A binder for this site on the NTF2-related export protein has to reconcile two kinds of chemistry. The target's helices expose hydrophobic side chains among arginines, lysine and glutamate, with a stretch of strand alongside, and covering such a surface means displacing water from charged groups as well as nonpolar ones. Every structure and binding effect described here is a computational prediction, not a measurement.

The target sequence is: MASVDFKTYVDQACRAAEEFVNVYYTTMDKRRRLLSRLYMGTATLVWNGNAVSGQESLSEFFEMLPSSEFQINVVDCQPVHDEATPSQTTVLVVICGTVKFEGNKQRDFNQNFLLTAQASPSNTVWKIASDCFRFQDWAS

The starting design, a 66-residue minibinder, is: SAGIMRGMSPQEKLRYLVRLSQREPDSSKDKIAAWAIDLLLEAPAGKEVEELARGIVKLIEAMDQQ

The two are predicted to dock like this:
Amino acid sequence: MASVDFKTYVDQACRAAEEFVNVYYTTMDKRRRLLSRLYMGTATLVWNGNAVSGQESLSEFFEMLPSSEFQINVVDCQPVHDEATPSQTTVLVVICGTVKFEGNKQRDFNQNFLLTAQASPSNTVWKIASDCFRFQDWAS
Amino acid sequence: SAGIMRGMSPQEKLRYLVRLSQREPDSSKDKIAAWAIDLLLEAPAGKEVEELARGIVKLIEAMDQQ
């Protein structure tokens, strides 16, 4: 860590996170039934203030949403400080964009993920541990 | 089957899934997409994950348009 400057470390994490985000929203729009695979089994979601917990409940929740067309405008990310997650590598990802759900007008949204690395003998697996989604167009 | 991909690199597996998607009926495409997503989730961190993710997006989009 000390041998790699912080900017380089953040840049590498951001590139990986941006690609995960691309897979996420492509799956959300095109293969909705598979979206829960990107979440940990114990993952939690807060959707406009409403809590959903566990992979089975998340799958049911996502299946109830109408078809969507997401457009991502900004992705910010950074590794979470080791002292906050001492036993696990975690990346905070913040997304801003717009979404149109079938039957509804286009809306601005913010979403954030905590992506965690789950070590296995041969690889590292990134999955969403926590997810917070909110529409941002409160005046409409 | 999954046994055919044993010993392949993640990129070789993705290329195989692309070819498979072009030959298989629509009913198989969810399974192919699931295998592709699993490649991303199992890929070694910090290596070719960015290229793999871009290829997976292209695969899913192509299958959706077929």

Helices 2 and 3 of the binder, joined by a short loop, face the target. Each step makes one or more changes to the incumbent, meaning the best design so far, and is compared with it.

The first step sets A34R+D38G against the starting design, and the predicted advantage goes to the incumbent. There, binder A34 rests against the target's L34 and R37, while binder D38 forms a salt bridge with R37. The variant cannot be placed reliably. An arginine near an arginine, a lost acid and a flexible glycine within helix 2 could each contribute.

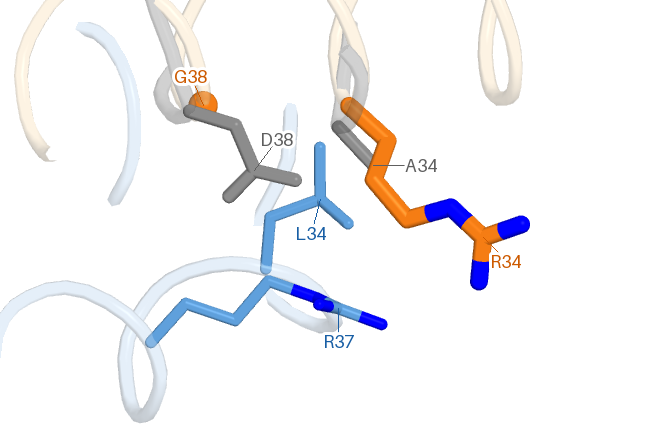
A34R+D38G is shown with old side chains in gray, new ones in orange and target residues L34 and R37 in blue. Each close-up shows one of several predicted models, with close polar atoms joined by dashes; the text follows the consensus of the predictions, so the two can differ.

Against the target, the D38Y variant is predicted to perform worse than the incumbent. Tyrosine cannot reproduce the aspartate's salt bridge with target R37, and no dependable binding geometry emerges. The charge, or the compact size, of binder D38 thus appears to matter in its own right.

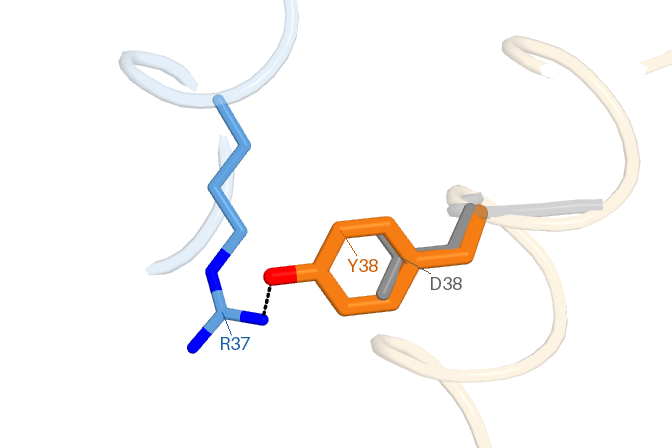
D38Y is shown beside target R37.

With E50F+A53I, modelled binding is far weaker. In the incumbent's helix 3, E50 pairs with target R15, and both E50 and A53 lie against target E19. The variant's position is uncertain. Bulky hydrophobic groups may suit this charged patch poorly, although the step cannot apportion the loss between them.

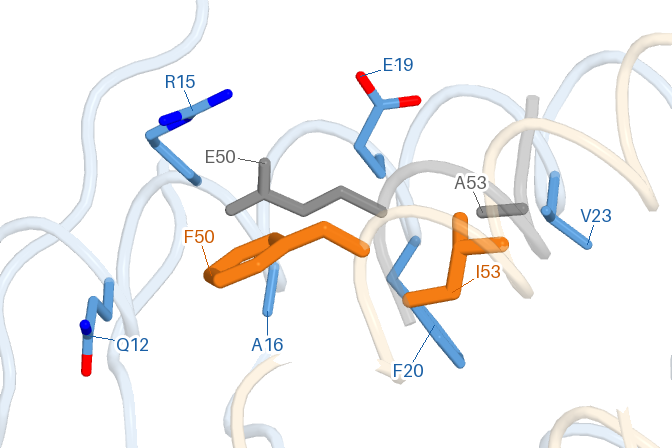
E50F+A53I is shown among target Q12, R15, A16, E19, F20 and V23.

Between A53H and the incumbent, the computed advantage stays with the incumbent. Binder A53 sits against target E19, and with histidine in its place the complex has no well-defined arrangement. A reasonable inference is that the helices approach too closely here to admit a ring.

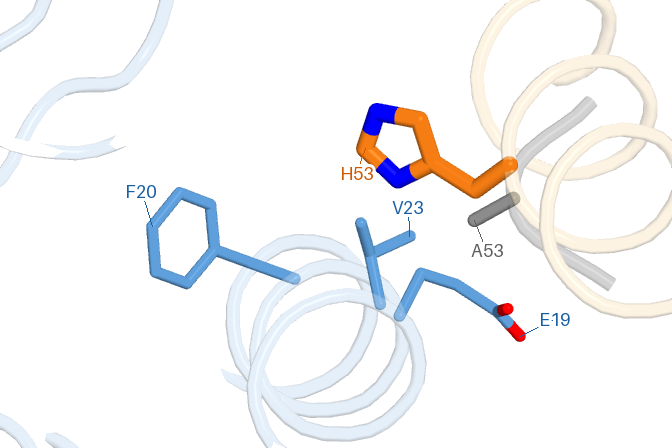
A53H is shown with target E19, F20 and V23.

The E50R variant is expected to perform on par with the incumbent, which is retained. The arginine still lies against target R15 and E19, but the salt bridge to R15 gives way to neighbouring like charges. Tolerance of this reversal suggests that the original bridge contributes little.

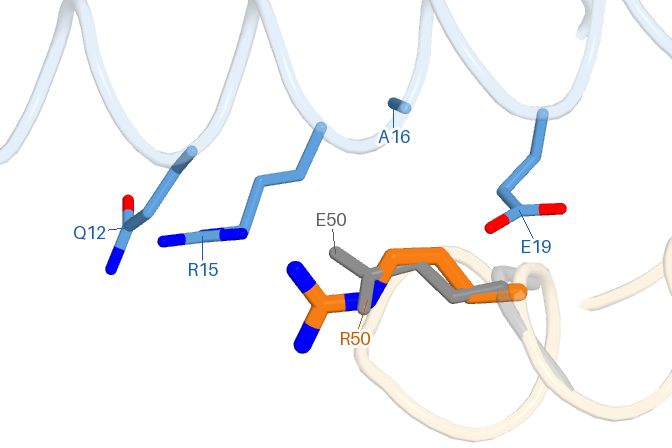
E50R is shown with target Q12, R15, A16 and E19.

D30A gives far weaker predicted binding than the incumbent. It removes the carboxylate that pairs with target R31, and the binder no longer settles into a credible position. Since alanine is small and favourable in helices, the missing acid is a likelier cause than crowding or a disturbed fold.

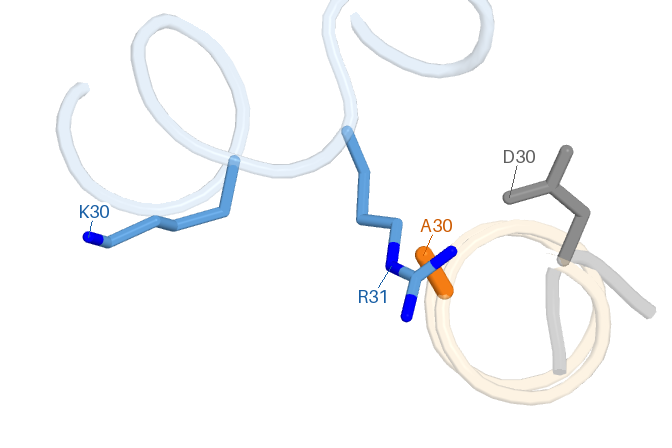
The D30A variant is laid onto the earlier design's pose, near target K30 and R31.

For A33F, the modelled advantage lies heavily with the incumbent. Binder A33 fits against target R31, the same arginine that binder D30 engages. The variant yields no trustworthy complex to inspect, but a phenyl ring plausibly overfills a space suited to a methyl group.

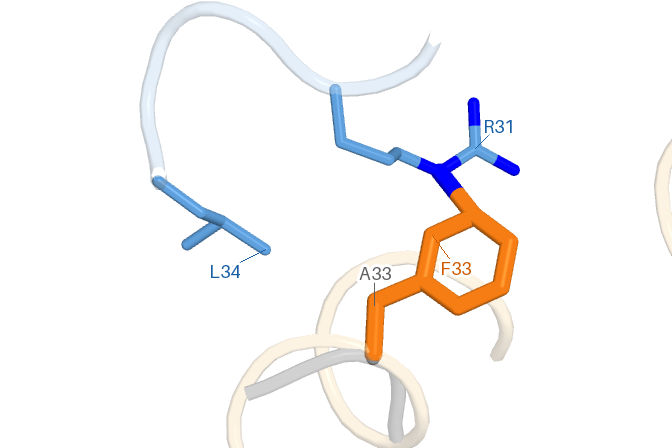
A33F is shown with target R31 and L34.

The E50D variant performs about as well as the incumbent in the predictions and is not adopted. The shorter acid keeps contact with target E19 but loses target R15. Like the arginine substitution, it implies that this salt bridge is dispensable.

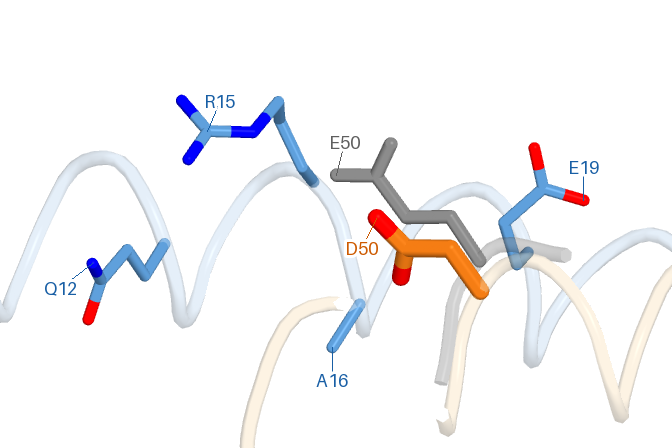
E50D is shown with target Q12, R15, A16 and E19.

D38P makes computed binding far weaker. The acid that pairs with target R37 is gone, and the binder's placement becomes doubtful. Proline also lacks the backbone amide hydrogen that a helix needs, which may explain why it costs more than tyrosine at this position.

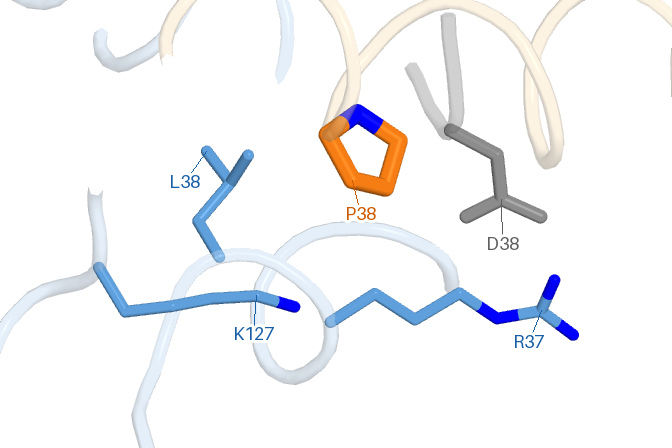
D38P is shown with target R37, L38 and K127.

When D26E+E42S is compared with the incumbent, the predicted advantage goes to the variant, and both changes are carried forward. Binder D26 has no persistent partner, whereas the longer E26 reaches target R31 to form a salt bridge. Binder S42 preserves the backbone hydrogen bond to target N123, and binder E61 gains contact with target K30. Neither change is tested alone, so the gain belongs to the pair.

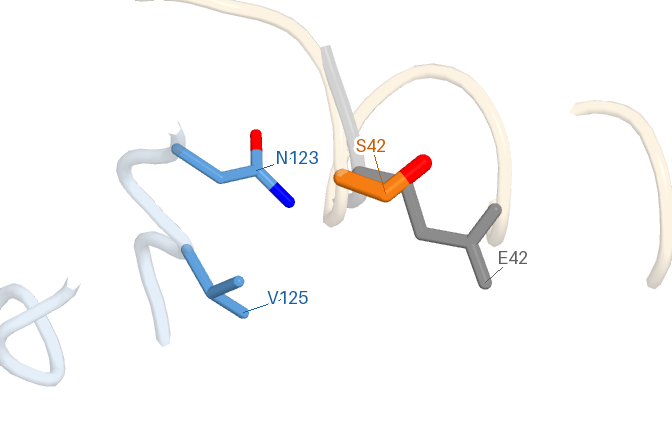
E42S is shown with target N123 and V125.

The A45P variant is modelled as performing level with this new incumbent and is set aside. In the binder's loop, A45 only grazes target T124, while proline lies against both T124 and W126 of the target. The added contact brings no evident benefit in this background.

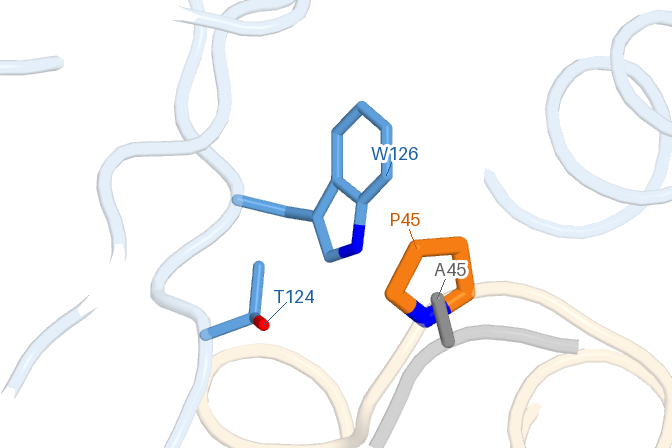
A45P is shown with target T124 and W126.

R54E weakens predicted binding. Binder R54 lies along target E19 and forms a salt bridge with it, whereas glutamate makes only marginal contact. Exchanging an attractive pair for neighbouring acids probably accounts for the loss.

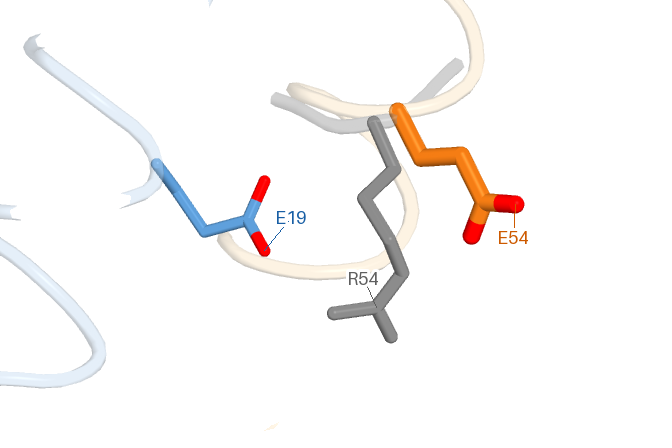
R54E is shown beside target E19.

With A43V, a large computed advantage goes to the variant, which becomes the incumbent. Alanine skims target N123 and T124, and valine adds only a light touch on target V125, too little to explain the result. Nearby, however, binder P44 comes to rest on target N123 and binder A45 on target W126, even as binder E26 loses its bridge to target R31. The branched side chain may act indirectly, shaping the loop to fit the strand.

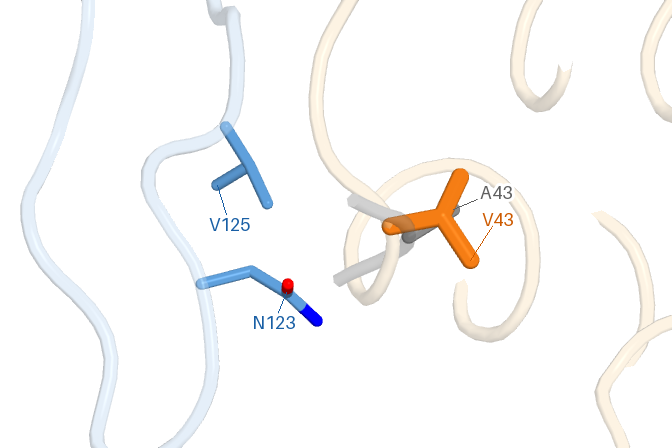
A43V is shown with target N123 and V125.

Against the target, the R54D variant is predicted to perform far worse than the incumbent. The salt bridge and close packing with target E19 dwindle to a glancing contact. Both acids therefore point to a preference for positive charge here, although their penalties are judged against different incumbents.

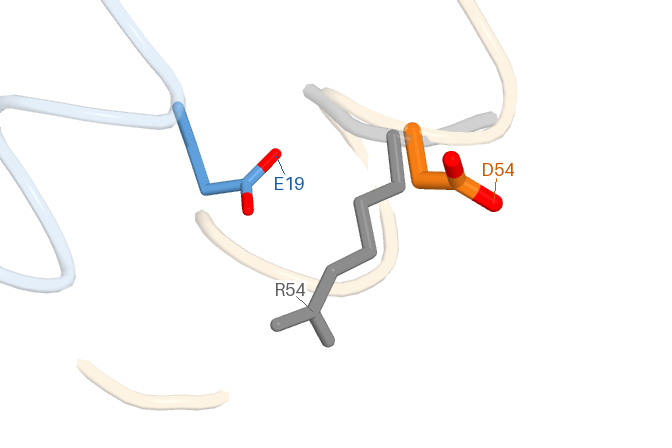
R54D is shown beside target E19.

A45P, now made in the design carrying V43, gives stronger modelled binding and is kept. Alanine and proline both rest on target W126; elsewhere, binder L41 gains contact with target R37 and binder I37 loses target L34. These shifts do not clearly explain why a previously neutral change now helps. Proline restricts the backbone, and it may stabilise a loop shape that V43 has made favourable.

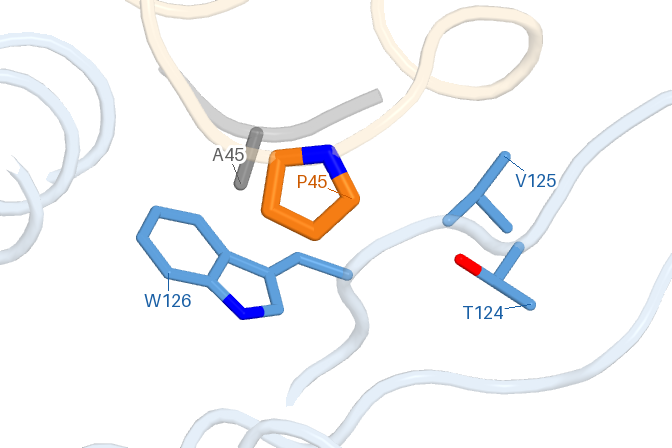
A45P is shown with target T124, V125 and W126.

D30E against the incumbent is a predicted tie, so aspartate stays. Glutamate maintains the salt bridge with target R31 and adds contact with target L34. Set beside the alanine result, this suggests that negative charge matters more here than side-chain length.

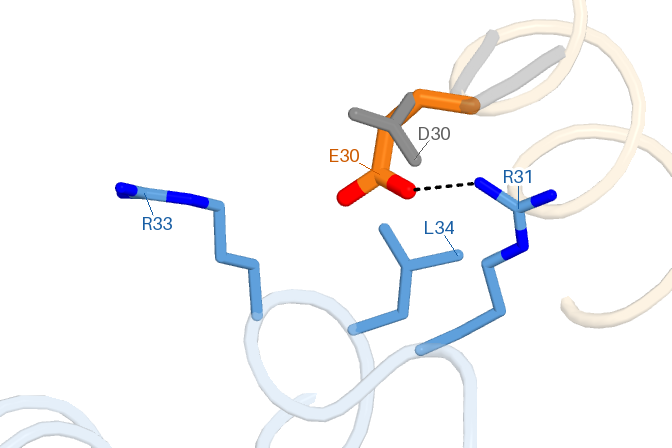
D30E is shown with target R31, R33 and L34.

The V43N variant is computed to perform far worse than the incumbent. Valine's faint contacts with target N123, T124 and V125 become similarly faint ones with T124 and W126. More tellingly, binder L40, L41 and V49 lose their packing on target F20, R37 and A16, respectively. New salt bridges from binder E26 and D30 to target R31 and R33, and contact between binder A34 and target R37, do not compensate. A polar residue in the loop seems to alter how both helices sit.

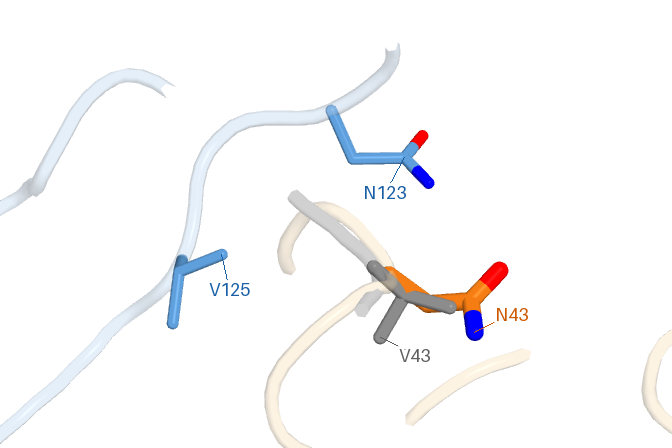
V43N is shown with target N123 and V125.

L41F gives equivalent predicted binding, and leucine is retained. Either side chain lies against target R37, L38 and K127. Around the ring, binder A34 gains contact with target R37, while binder I37 moves from that arginine to target T27 and L34. The site appears to accommodate a larger hydrophobic group without rewarding it.

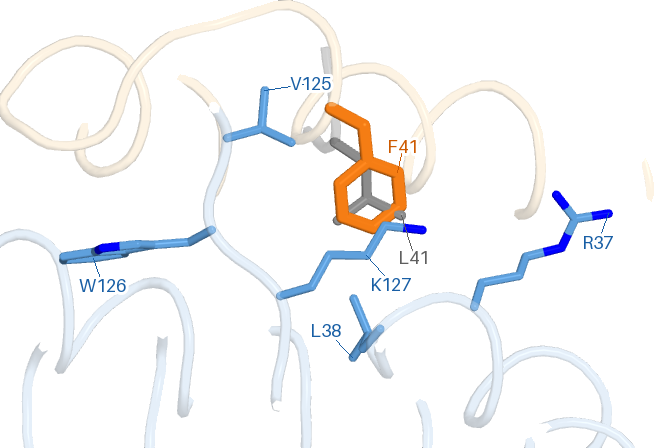
L41F is shown with target R37, L38, V125, W126 and K127.

The best design overall carries D26E+E42S+A43V+A45P. It is predicted to bind far better than the starting design, and its interface is modelled with confidence.

Its sequence is: SAGIMRGMSPQEKLRYLVRLSQREPESSKDKIAAWAIDLLLSVPPGKEVEELARGIVKLIEAMDQQ

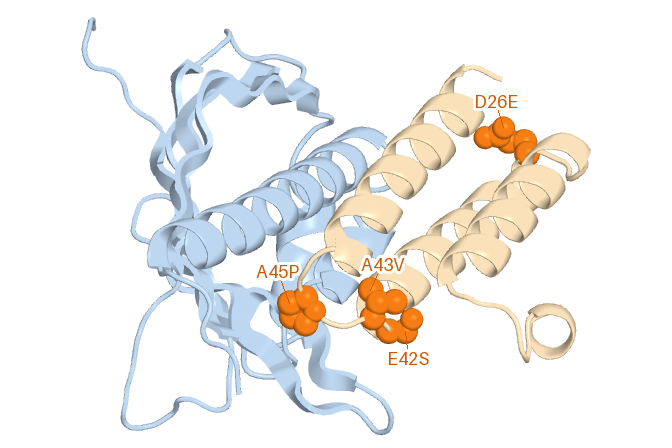
The whole final complex is shown with the target in pale blue, the binder in pale orange and the side chains that differ from the start as orange spheres.

The predictions favour a binder that answers particular charges on this target: an acid of either length at position 30 for target R31, aspartate at 38 for target R37, and arginine at 54 for target E19. The charge at binder position 50 matters much less. Between these pairs, binder L40, V49, I56 and V57 cover the hydrophobic patch around target F20 and V23, while binder I60 and D64 meet target K30, though none of these positions is tested. Leucine and phenylalanine serve about equally at binder position 41.

In the binder's loop, the predictions favour valine at 43 and, in its company, proline at 45 against target W126; E26 and S42 are supported only as a pair. Alanine is preferred at binder positions 33 and 53, and perhaps 34, where the helices appear to lie close to the target. The changes to avoid are added bulk at those alanines, removal of the acids at 30 and 38, proline within helix 2, an acid at 54, and a polar side chain such as asparagine at 43.